Target, a transcription elongation factor GreA/GreB C-terminal domain-containing protein: MTNKQLTIKQENFCQKVIELSGRLSDAYAHAYDAEQMSAESIKVEAHRLSTSPGVASRIAELRGEMLARHHITVDSITYELEDSRQLAMEANNPSAAVSASMGKAKLHGLLVEKREVSTPQGVEFIMVAPKKES

Starting binder, a nanobody (VHH): EVQLVESGGGLVQAGGSLRLSCAASGFTVSNNWMDWYRQAPGKQRVVVASISTDGKTAMSNSVKGRFTISRDNAKNTVYLQMNSLKPEDTAVYYCAAEQQGWAGSPSDIWGQGTQVTVSS

The two are predicted to dock like this:
């Protein structure tokens, strides 16, 4: 089911998030009248809006359409990264080769945080998604 | 390659002024939402000033009227002018560029920080 229709400002925000490659605060300032808002308020409101159900769904929809138009898939990016890794290896540039390998790992969700959980039966490890900010 | 370097911090008496600089390399400051954050001892890092891609500024309420953010596009540098400094402004100040992207994209760009200490 589609969500309720967004307001004009909400739709403009969604479109700006795509244009600005996910830069939420800038997208918010373009779509809304932020001149009287504090720096804290802009960042909080941009995040709140981006995670609201209707807006989040619309952003995901628009991003999917953009990726499809450009034929960008996990497979195509993985292929490009492997080509880049091989080129870097041939050029004796290990730094670039490591960067390509890390890009593949990030794309496929292979960079995970493990946490130790103790139980009466023994120790278990659980997987936690990597932090996005420092 | 991509880097932010803060400077201008130090020790200052209450009521005094400091100007912090944030020099960017590897990207253009005017193409990015730029922030100054601060982190007081034992506290979370919080935004105090922002400047948008089209040059509009926003301040936190705690520094409004006392601090001003600006940039010099020719020098690829962002500034924080801090006037009427108070002991509660004591913190490590960080420059940041907002580069939140899609899942798996690089996080925001941060500098190493510069210490500002305001004595009473």
């Amino acid at each position: 089911m589609t969500n309720k229709q967004l307001t004009i400002k909400q739709e403009n925000f969604c479109q700006k998030v795509i244009e600005l490659s996910g830069r939420l605060s800038d997208a918010y300032a373009h779509a809304y009248d932020a001149e009287q808002m504090s720096a804290e308020s802009i960042k909080v409101e941009a995040h709140r809006l981006s995670t609201s159900p209707g807006v989040a769904s619309r952003i995901a929809e628009l991003r999917g359409e953009m990726l499809a138009r450009h034929h960008i898939t996990v497979d195509s990016i993985t292929y490009e990264l492997e080509d880049s890794r091989q080129l870097a290896m041939e050029a004796n540039n290990p730094s670039a080769a490591v960067s390509a390998s890390m890009g593949k790992a990030k794309l496929h969700g292979l960079l995970v945080e493990k946490r130790e959980v103790s139980t009466p039966q023994g120790v278990e490890f659980i997987m936690v998604a990597p932090k996005k900010e420092s | 390659e991509v880097q932010l370097v803060e400077s201008g911090g130090g020790l200052v008496q209450a009521g005094g002024s400091l100007r912090l600089s944030c020099a960017a390399s590897g990207f253009t400051v005017s193409n990015n939402w730029m922030d100054w954050y601060r982190q007081a001892p034992g506290k979370q890092r919080v935004v105090v000033a922002s400047i948008s891609t089209d040059g509009k500024t926003a301040m936190s309420n705690s520094v409004k009227g006392r601090f001003t953010i600006s940039r010099d596009n020719a020098k690829n540098t962002v500034y924080l002018q801090m006037n009427s400094l108070k002991p509660e402004d004591t913190a490590v100040y960080y420059c940041a560029a907002e580069q939140q992207g899609w899942a798996g994209s690089p996080s925001d760009i941060w500098g190493q920080g510069t210490q500002v200490t305001v004595s009473s």

Numbering is sequential along each chain and follows no antibody scheme. Nothing here is measured: all structures and effects on binding are model predictions.

The site combines target helices with short loops. The binder's Trp33 lies against target Ser25, Asp26, Ala29 and Ile42, while its Asp35 and Glu98 form salt bridges with target Lys43. CDR2 hydrogen-bonds to target Asp26 and Ala39, and Trp102 of CDR3 rests on target Ile18, Ser21, Gly22 and Arg63. The starting binder is the first running best, and each variant is made from and compared with the current one.

## Variant 1: G101Y

G101Y in CDR3 is predicted to strengthen binding. Glycine only grazes target Ser21, whereas tyrosine lies against target Gly22, Leu24, Ser50 and Ile59 and hydrogen-bonds to the backbones of Gly22 and Ser50. The ring probably fills unused space. Binder Asn32 also gains a hydrogen bond to target Arg23. This becomes the running best.

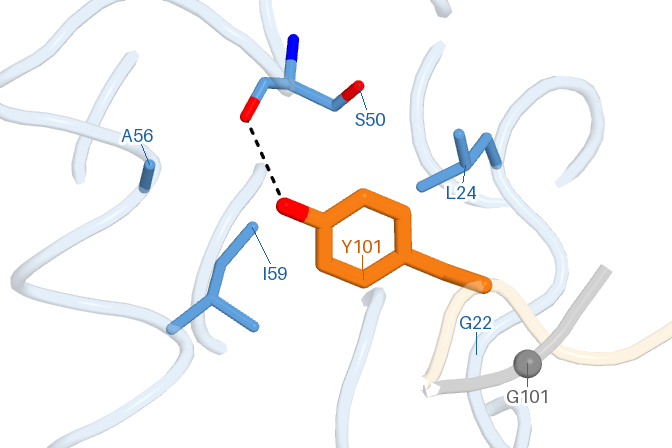
G101Y near target Gly22, Leu24, Ser50 and Ile59, with the old residue gray, the new one orange and target residues blue. Here and below, any dashes link polar atoms that lie close in one sampled model; the text counts only contacts that most of the models share.

## Variant 2: E98Y and Q99Y

Together, E98Y and Q99Y in CDR3 greatly reduce predicted binding. Glu98 hydrogen-bonds to target Leu24 and Ser25 and pairs with target Lys43, while Gln99 makes only glancing contact. The variant has no reliable modelled pose. Losing glutamate is the likelier cause, but this pair cannot establish that.

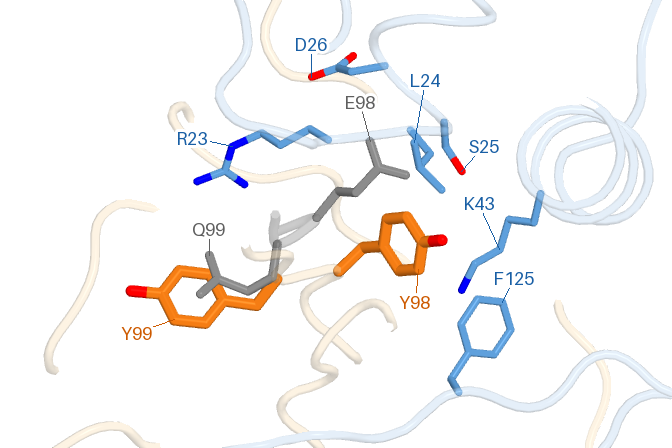
E98Y and Q99Y with target Arg23, Leu24, Ser25 and Lys43.

## Variant 3: W33K and A58I

W33K in CDR1 with A58I in CDR2 comes out far behind in the prediction. Trp33 covers the patch around target Ala29 and Ile42, and Ala58 touches target Ala39. Lysine is probably a poor substitute for a broad ring, though the new pose is uncertain and neither change is isolated.

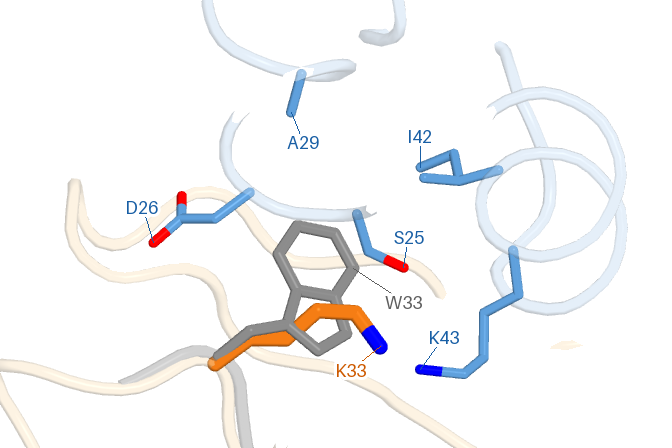
W33K overlaid on the earlier pose, with target Ser25, Asp26, Ala29 and Ile42.

## Variant 4: D35Q and T53K

Combining D35Q in CDR1 with T53K in CDR2 is predicted to weaken binding sharply. The changes remove the charge that pairs with target Lys43 and the threonine that hydrogen-bonds to target Asp26. No dependable pose emerges, and either change could be responsible.

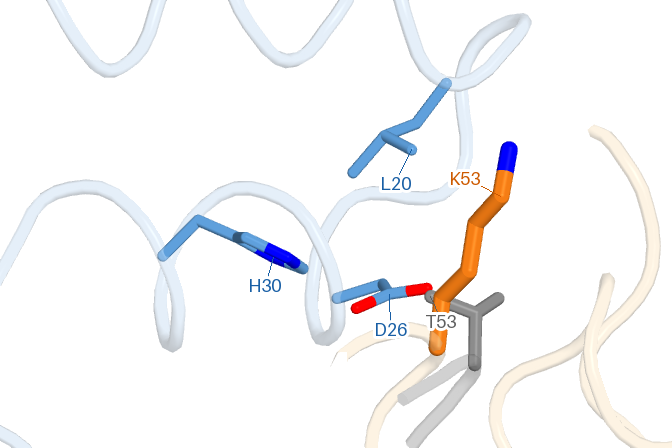
T53K with target Leu20, Asp26 and His30.

## Variant 5: S107Q

With S107Q in CDR3, predicted binding is essentially unchanged. Neither serine nor glutamine keeps a steady contact with the target, which probably explains the tolerance. The running best still carries G101Y alone.

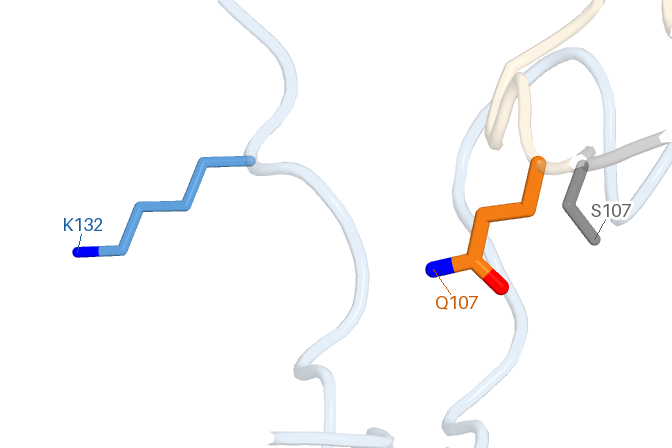
S107Q shown with target Lys132.

## Variant 6: D35Y

D35Y in CDR1 is predicted to diminish binding greatly. Aspartate forms a salt bridge with target Lys43, and with tyrosine the binder cannot be placed reliably. This single change suggests that a short, acidic side chain suits the position far better than a neutral ring.

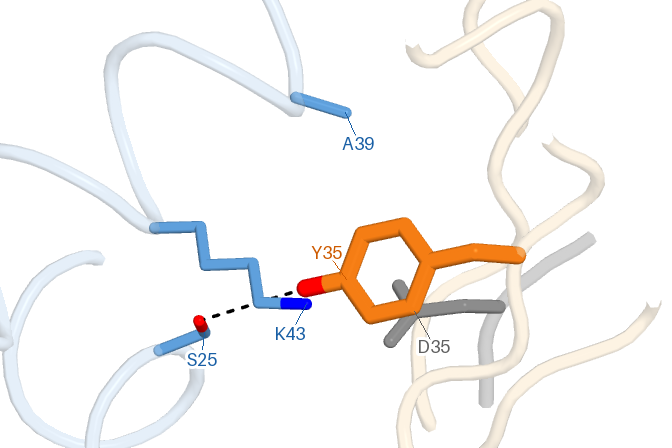
D35Y with target Ser25, Ala39 and Lys43.

## Variant 7: D54I

Predicted binding is reduced by D54I in CDR2. Aspartate only brushes target His30, and isoleucine makes no lasting contact. Elsewhere, binder Asn32 loses its hydrogen bond to target Arg23, and binder Glu98 trades a bond to the target backbone at Leu24 for one at Asp26. The effect may therefore be indirect.

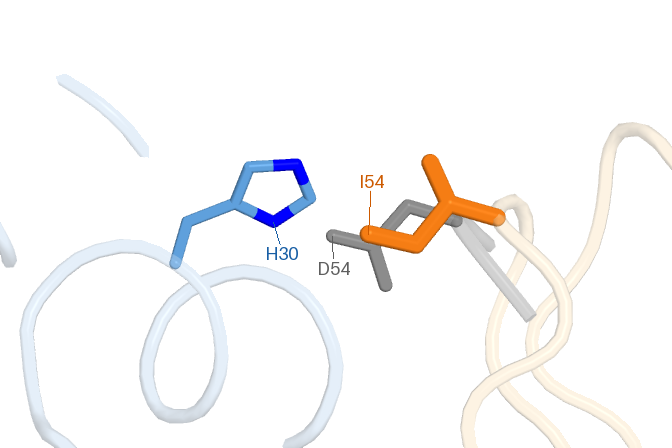
D54I shown with target His30.

## Variant 8: Q100N

Q100N in CDR3 leaves predicted binding about the same. Glutamine rests on target Ser21, while the shorter asparagine only skims it and neighbouring Gly22. That packing seems to contribute little, and the change is not kept.

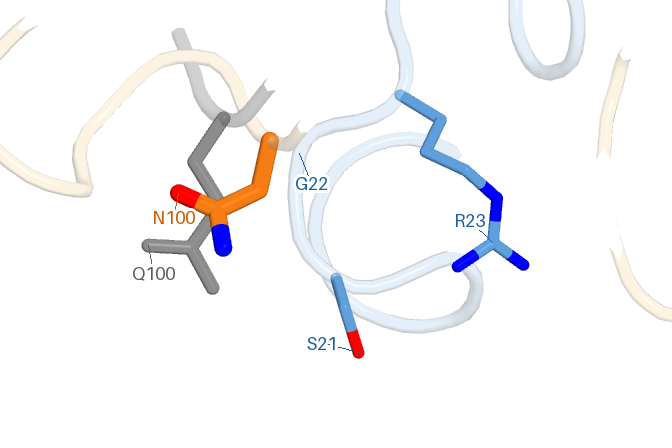
Q100N with target Ser21, Gly22 and Arg23.

## Variant 9: S52L and Y101N

The pairing of S52L in CDR2 and Y101N in CDR3 falls far behind in the prediction. Ser52 hardly reaches target Asp26, whereas Tyr101 fits against target Gly22, Leu24, Ser50 and Ile59. Removing the ring is a plausible cause, but the variant has no trustworthy pose and the leucine may also contribute.

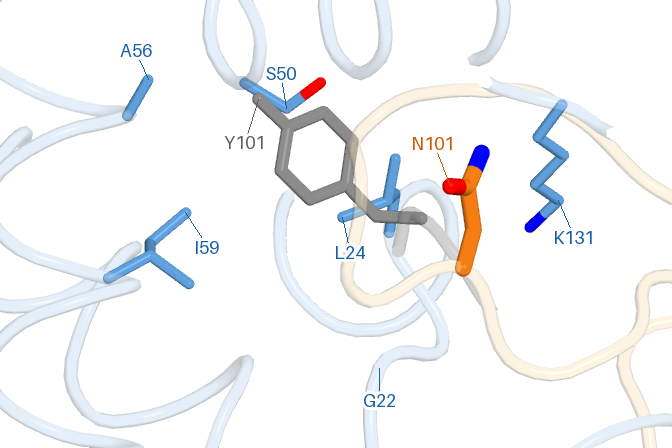
Y101N with target Gly22, Leu24, Ser50 and Ile59.

## Variant 10: P106K

P106K in CDR3 comes out about level in the prediction. Neither residue engages the target consistently, so the added charge appears to find no partner. Proline stays.

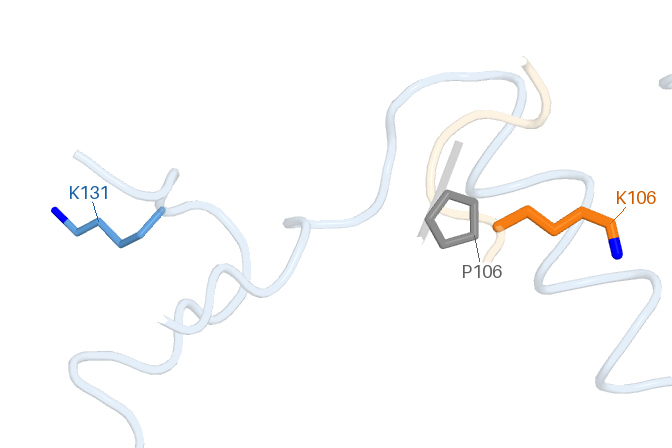
P106K shown with target Lys131.

## Variant 11: W102L

W102L in CDR3 is predicted to weaken binding. Tryptophan spans target Val17, Ile18, Ser21, Gly22 and Arg63, of which leucine just reaches the last. Binder Tyr101 also loses its backbone hydrogen bond with target Gly22. Hydrophobicity alone seems insufficient here without the ring's breadth.

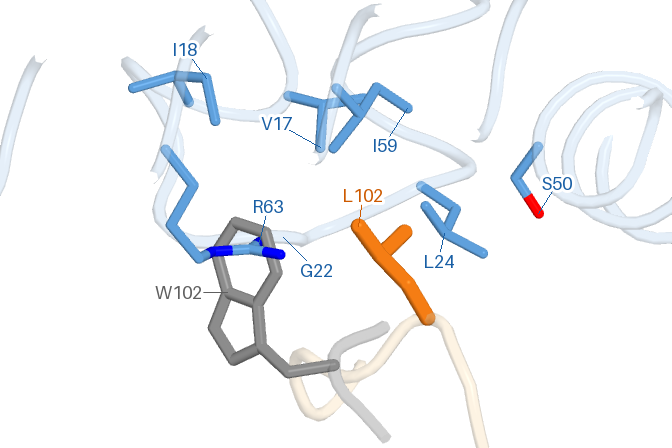
W102L with target Val17, Ile18, Gly22 and Arg63.

## Variant 12: E98W

Predicted binding drops steeply with E98W in CDR3. Glutamate bonds with target Leu24, Ser25 and Lys43, while the tryptophan variant finds no convincing pose. A bulky, uncharged ring probably suits this polar spot poorly.

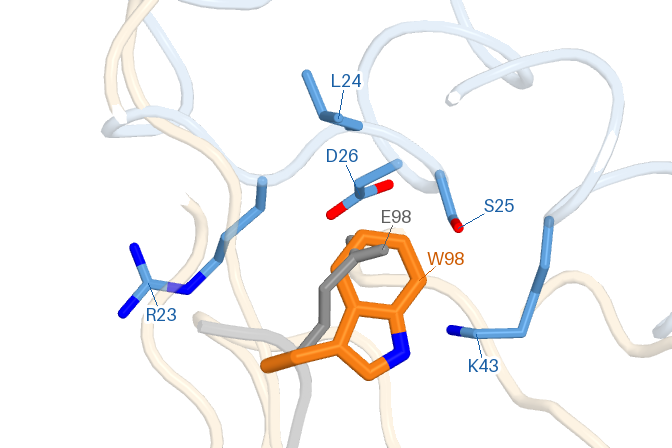
E98W overlaid on the earlier pose, with target Leu24, Ser25 and Lys43.

## Variant 13: S50T

S50T in the binder's CDR2 comes out behind in the prediction. Threonine sits more closely against target Ala39 than serine does, but binder Asn32 loses its hydrogen bond to target Arg23. These contacts do not clearly explain the result.

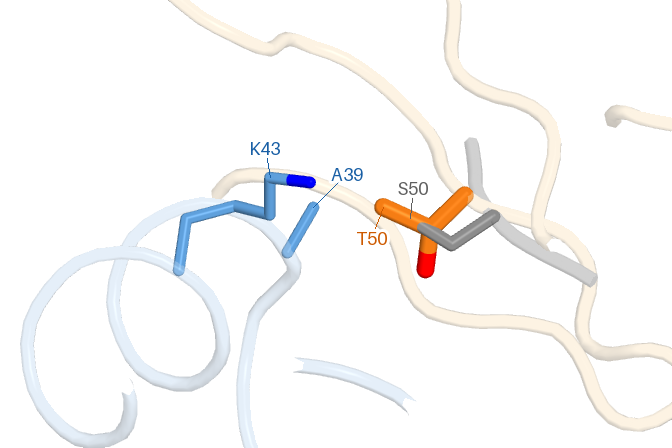
S50T with target Ala39 and Lys43.

## Variant 14: A58Y

A58Y in CDR2 is predicted to boost binding. Alanine touches only target Ala39, and tyrosine extends that contact to target Ala34 and Ile42. The ring probably covers a nonpolar patch that a methyl group cannot span. A58Y joins G101Y in the running best.

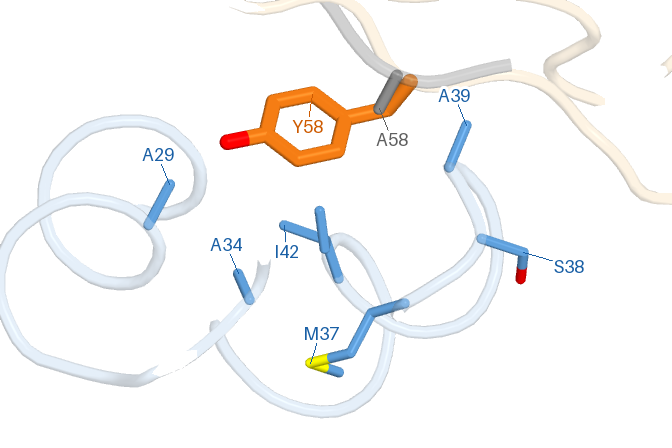
A58Y with target Ala34, Ala39 and Ile42.

## Variant 15: T53R

Predicted binding is improved by T53R in CDR2. Arginine stays against target Asp26 but loses threonine's hydrogen bond, so the contacts alone do not explain the gain. Attraction between opposite charges may help, although no salt bridge appears in this variant. T53R is carried forward.

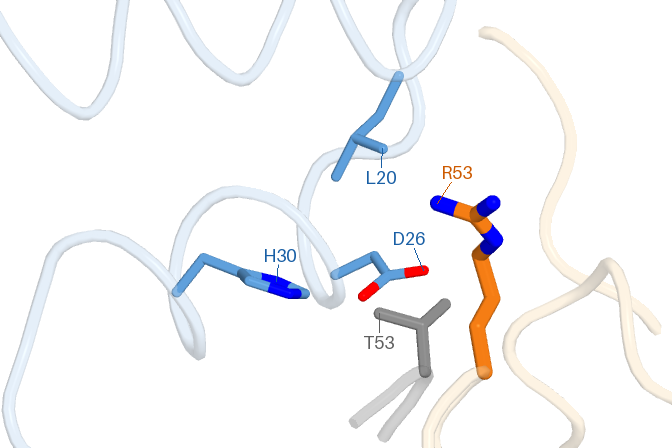
T53R with target Leu20, Asp26 and His30.

## Variant 16: E98Y

On its own, E98Y in CDR3 is predicted to diminish binding severely. Glutamate's hydrogen bonds to target Ser25 and Asp26 and its salt bridge give way to simple contact with target Leu24. Binder Tyr101 also loses its backbone bond with target Gyr22's position in the loop and its contact with target Leu24. As with tryptophan, a ring seems unable to sustain the polar network.

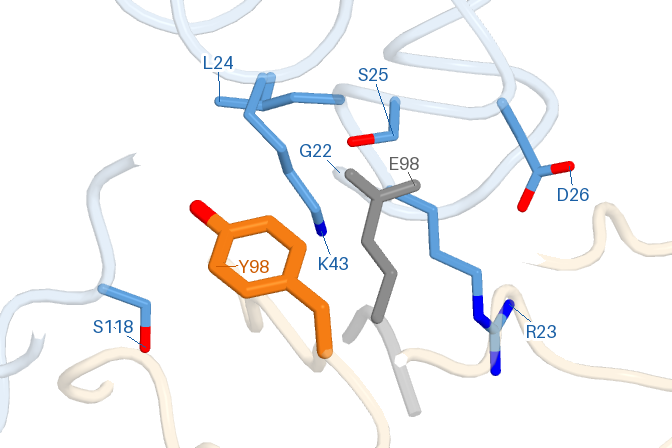
E98Y with target Leu24, Ser25, Asp26 and Lys43.

## Variant 17: D35W

D35W in CDR1 reduces predicted binding. Tryptophan leans on target Ala39 and Lys43 but cannot form aspartate's salt bridge. The pose shifts: binder Tyr37 gains a hydrogen bond to target Lys43, but binder Tyr58 leaves target Ala34, and binder Arg53 approaches the similarly charged target Arg23. The new contacts apparently fail to offset these costs.

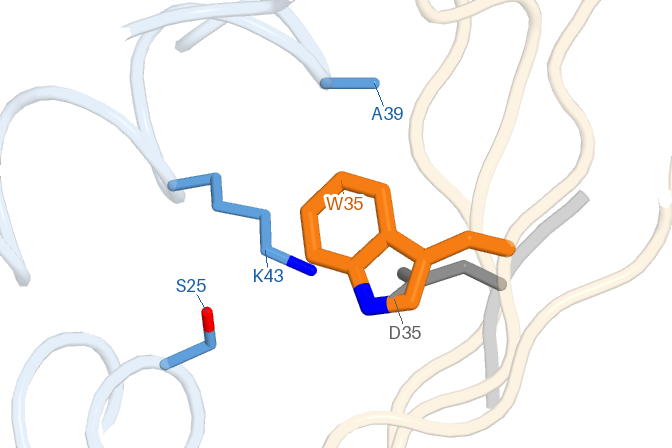
D35W with target Ser25, Ala39 and Lys43.

## Variant 18: Q100G and S107G

Q100G with S107G, both in CDR3, comes out ahead in the prediction. Position 100 goes from resting on target Ser21 to skimming that loop, and position 107, previously free, grazes target Lys106. In a shifted pose, binder Glu98 and Gln99 gain hydrogen bonds to target Arg23. Binder Val47 meets target Lys43, which loses its salt bridge to Glu98. Glycine's flexibility may let CDR3 settle differently, but neither change can be credited alone. Both are kept.

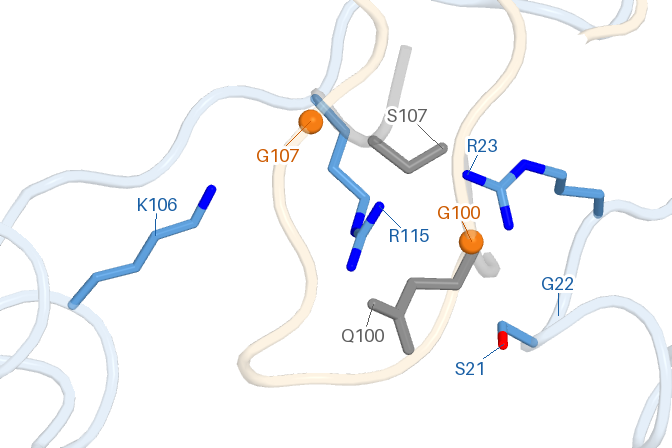
Q100G and S107G with target Ser21, Gly22, Arg23 and Lys106.

## The resulting design

The overall best carries T53R, A58Y, Q100G, G101Y and S107G. Its predicted binding is far stronger than the starting binder's, and its interface is modelled with confidence.

Final sequence: EVQLVESGGGLVQAGGSLRLSCAASGFTVSNNWMDWYRQAPGKQRVVVASISRDGKTYMSNSVKGRFTISRDNAKNTVYLQMNSLKPEDTAVYYCAAEQGYWAGSPGDIWGQGTQVTVSS

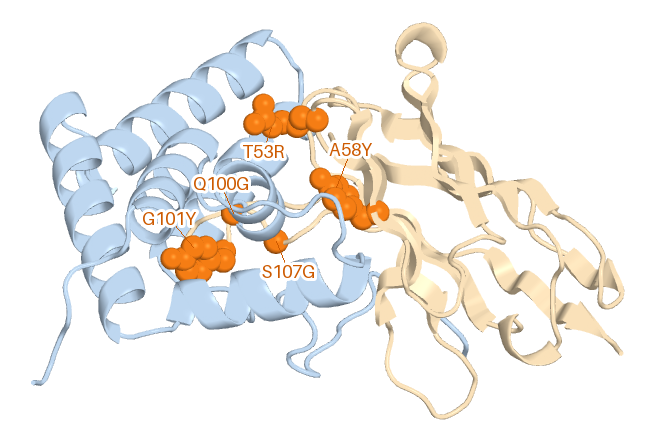
The final complex, with the target pale blue, the binder pale orange and side chains that differ from the start as orange spheres.

## What this target wants

The predictions favor aromatic side chains around a polar core. Binder Tyr101 covers target Gly22 and Leu24, Trp102 reaches target Ile18 and Arg63, and Tyr58 lies on target Ala34, Ala39 and Ile42. Binder Trp33 also packs broadly, although it is never changed alone.

In the core, they favor acidic binder residues: Asp35 for target Lys43, and Glu98 for hydrogen bonds around target Ser25, which persist even when its salt bridge goes. Arginine suits binder position 53, forming a salt bridge with target Asp26 in the final model despite the nearby positive charge of target Lys16. Glycines at binder positions 100 and 107 are favored as a pair.

The predictions argue against rings at binder positions 35 and 98, and against shrinking Trp102 to leucine. Light contact does not guarantee freedom either: Q100N is tolerated, but D54I and even the conservative S50T reduce predicted binding.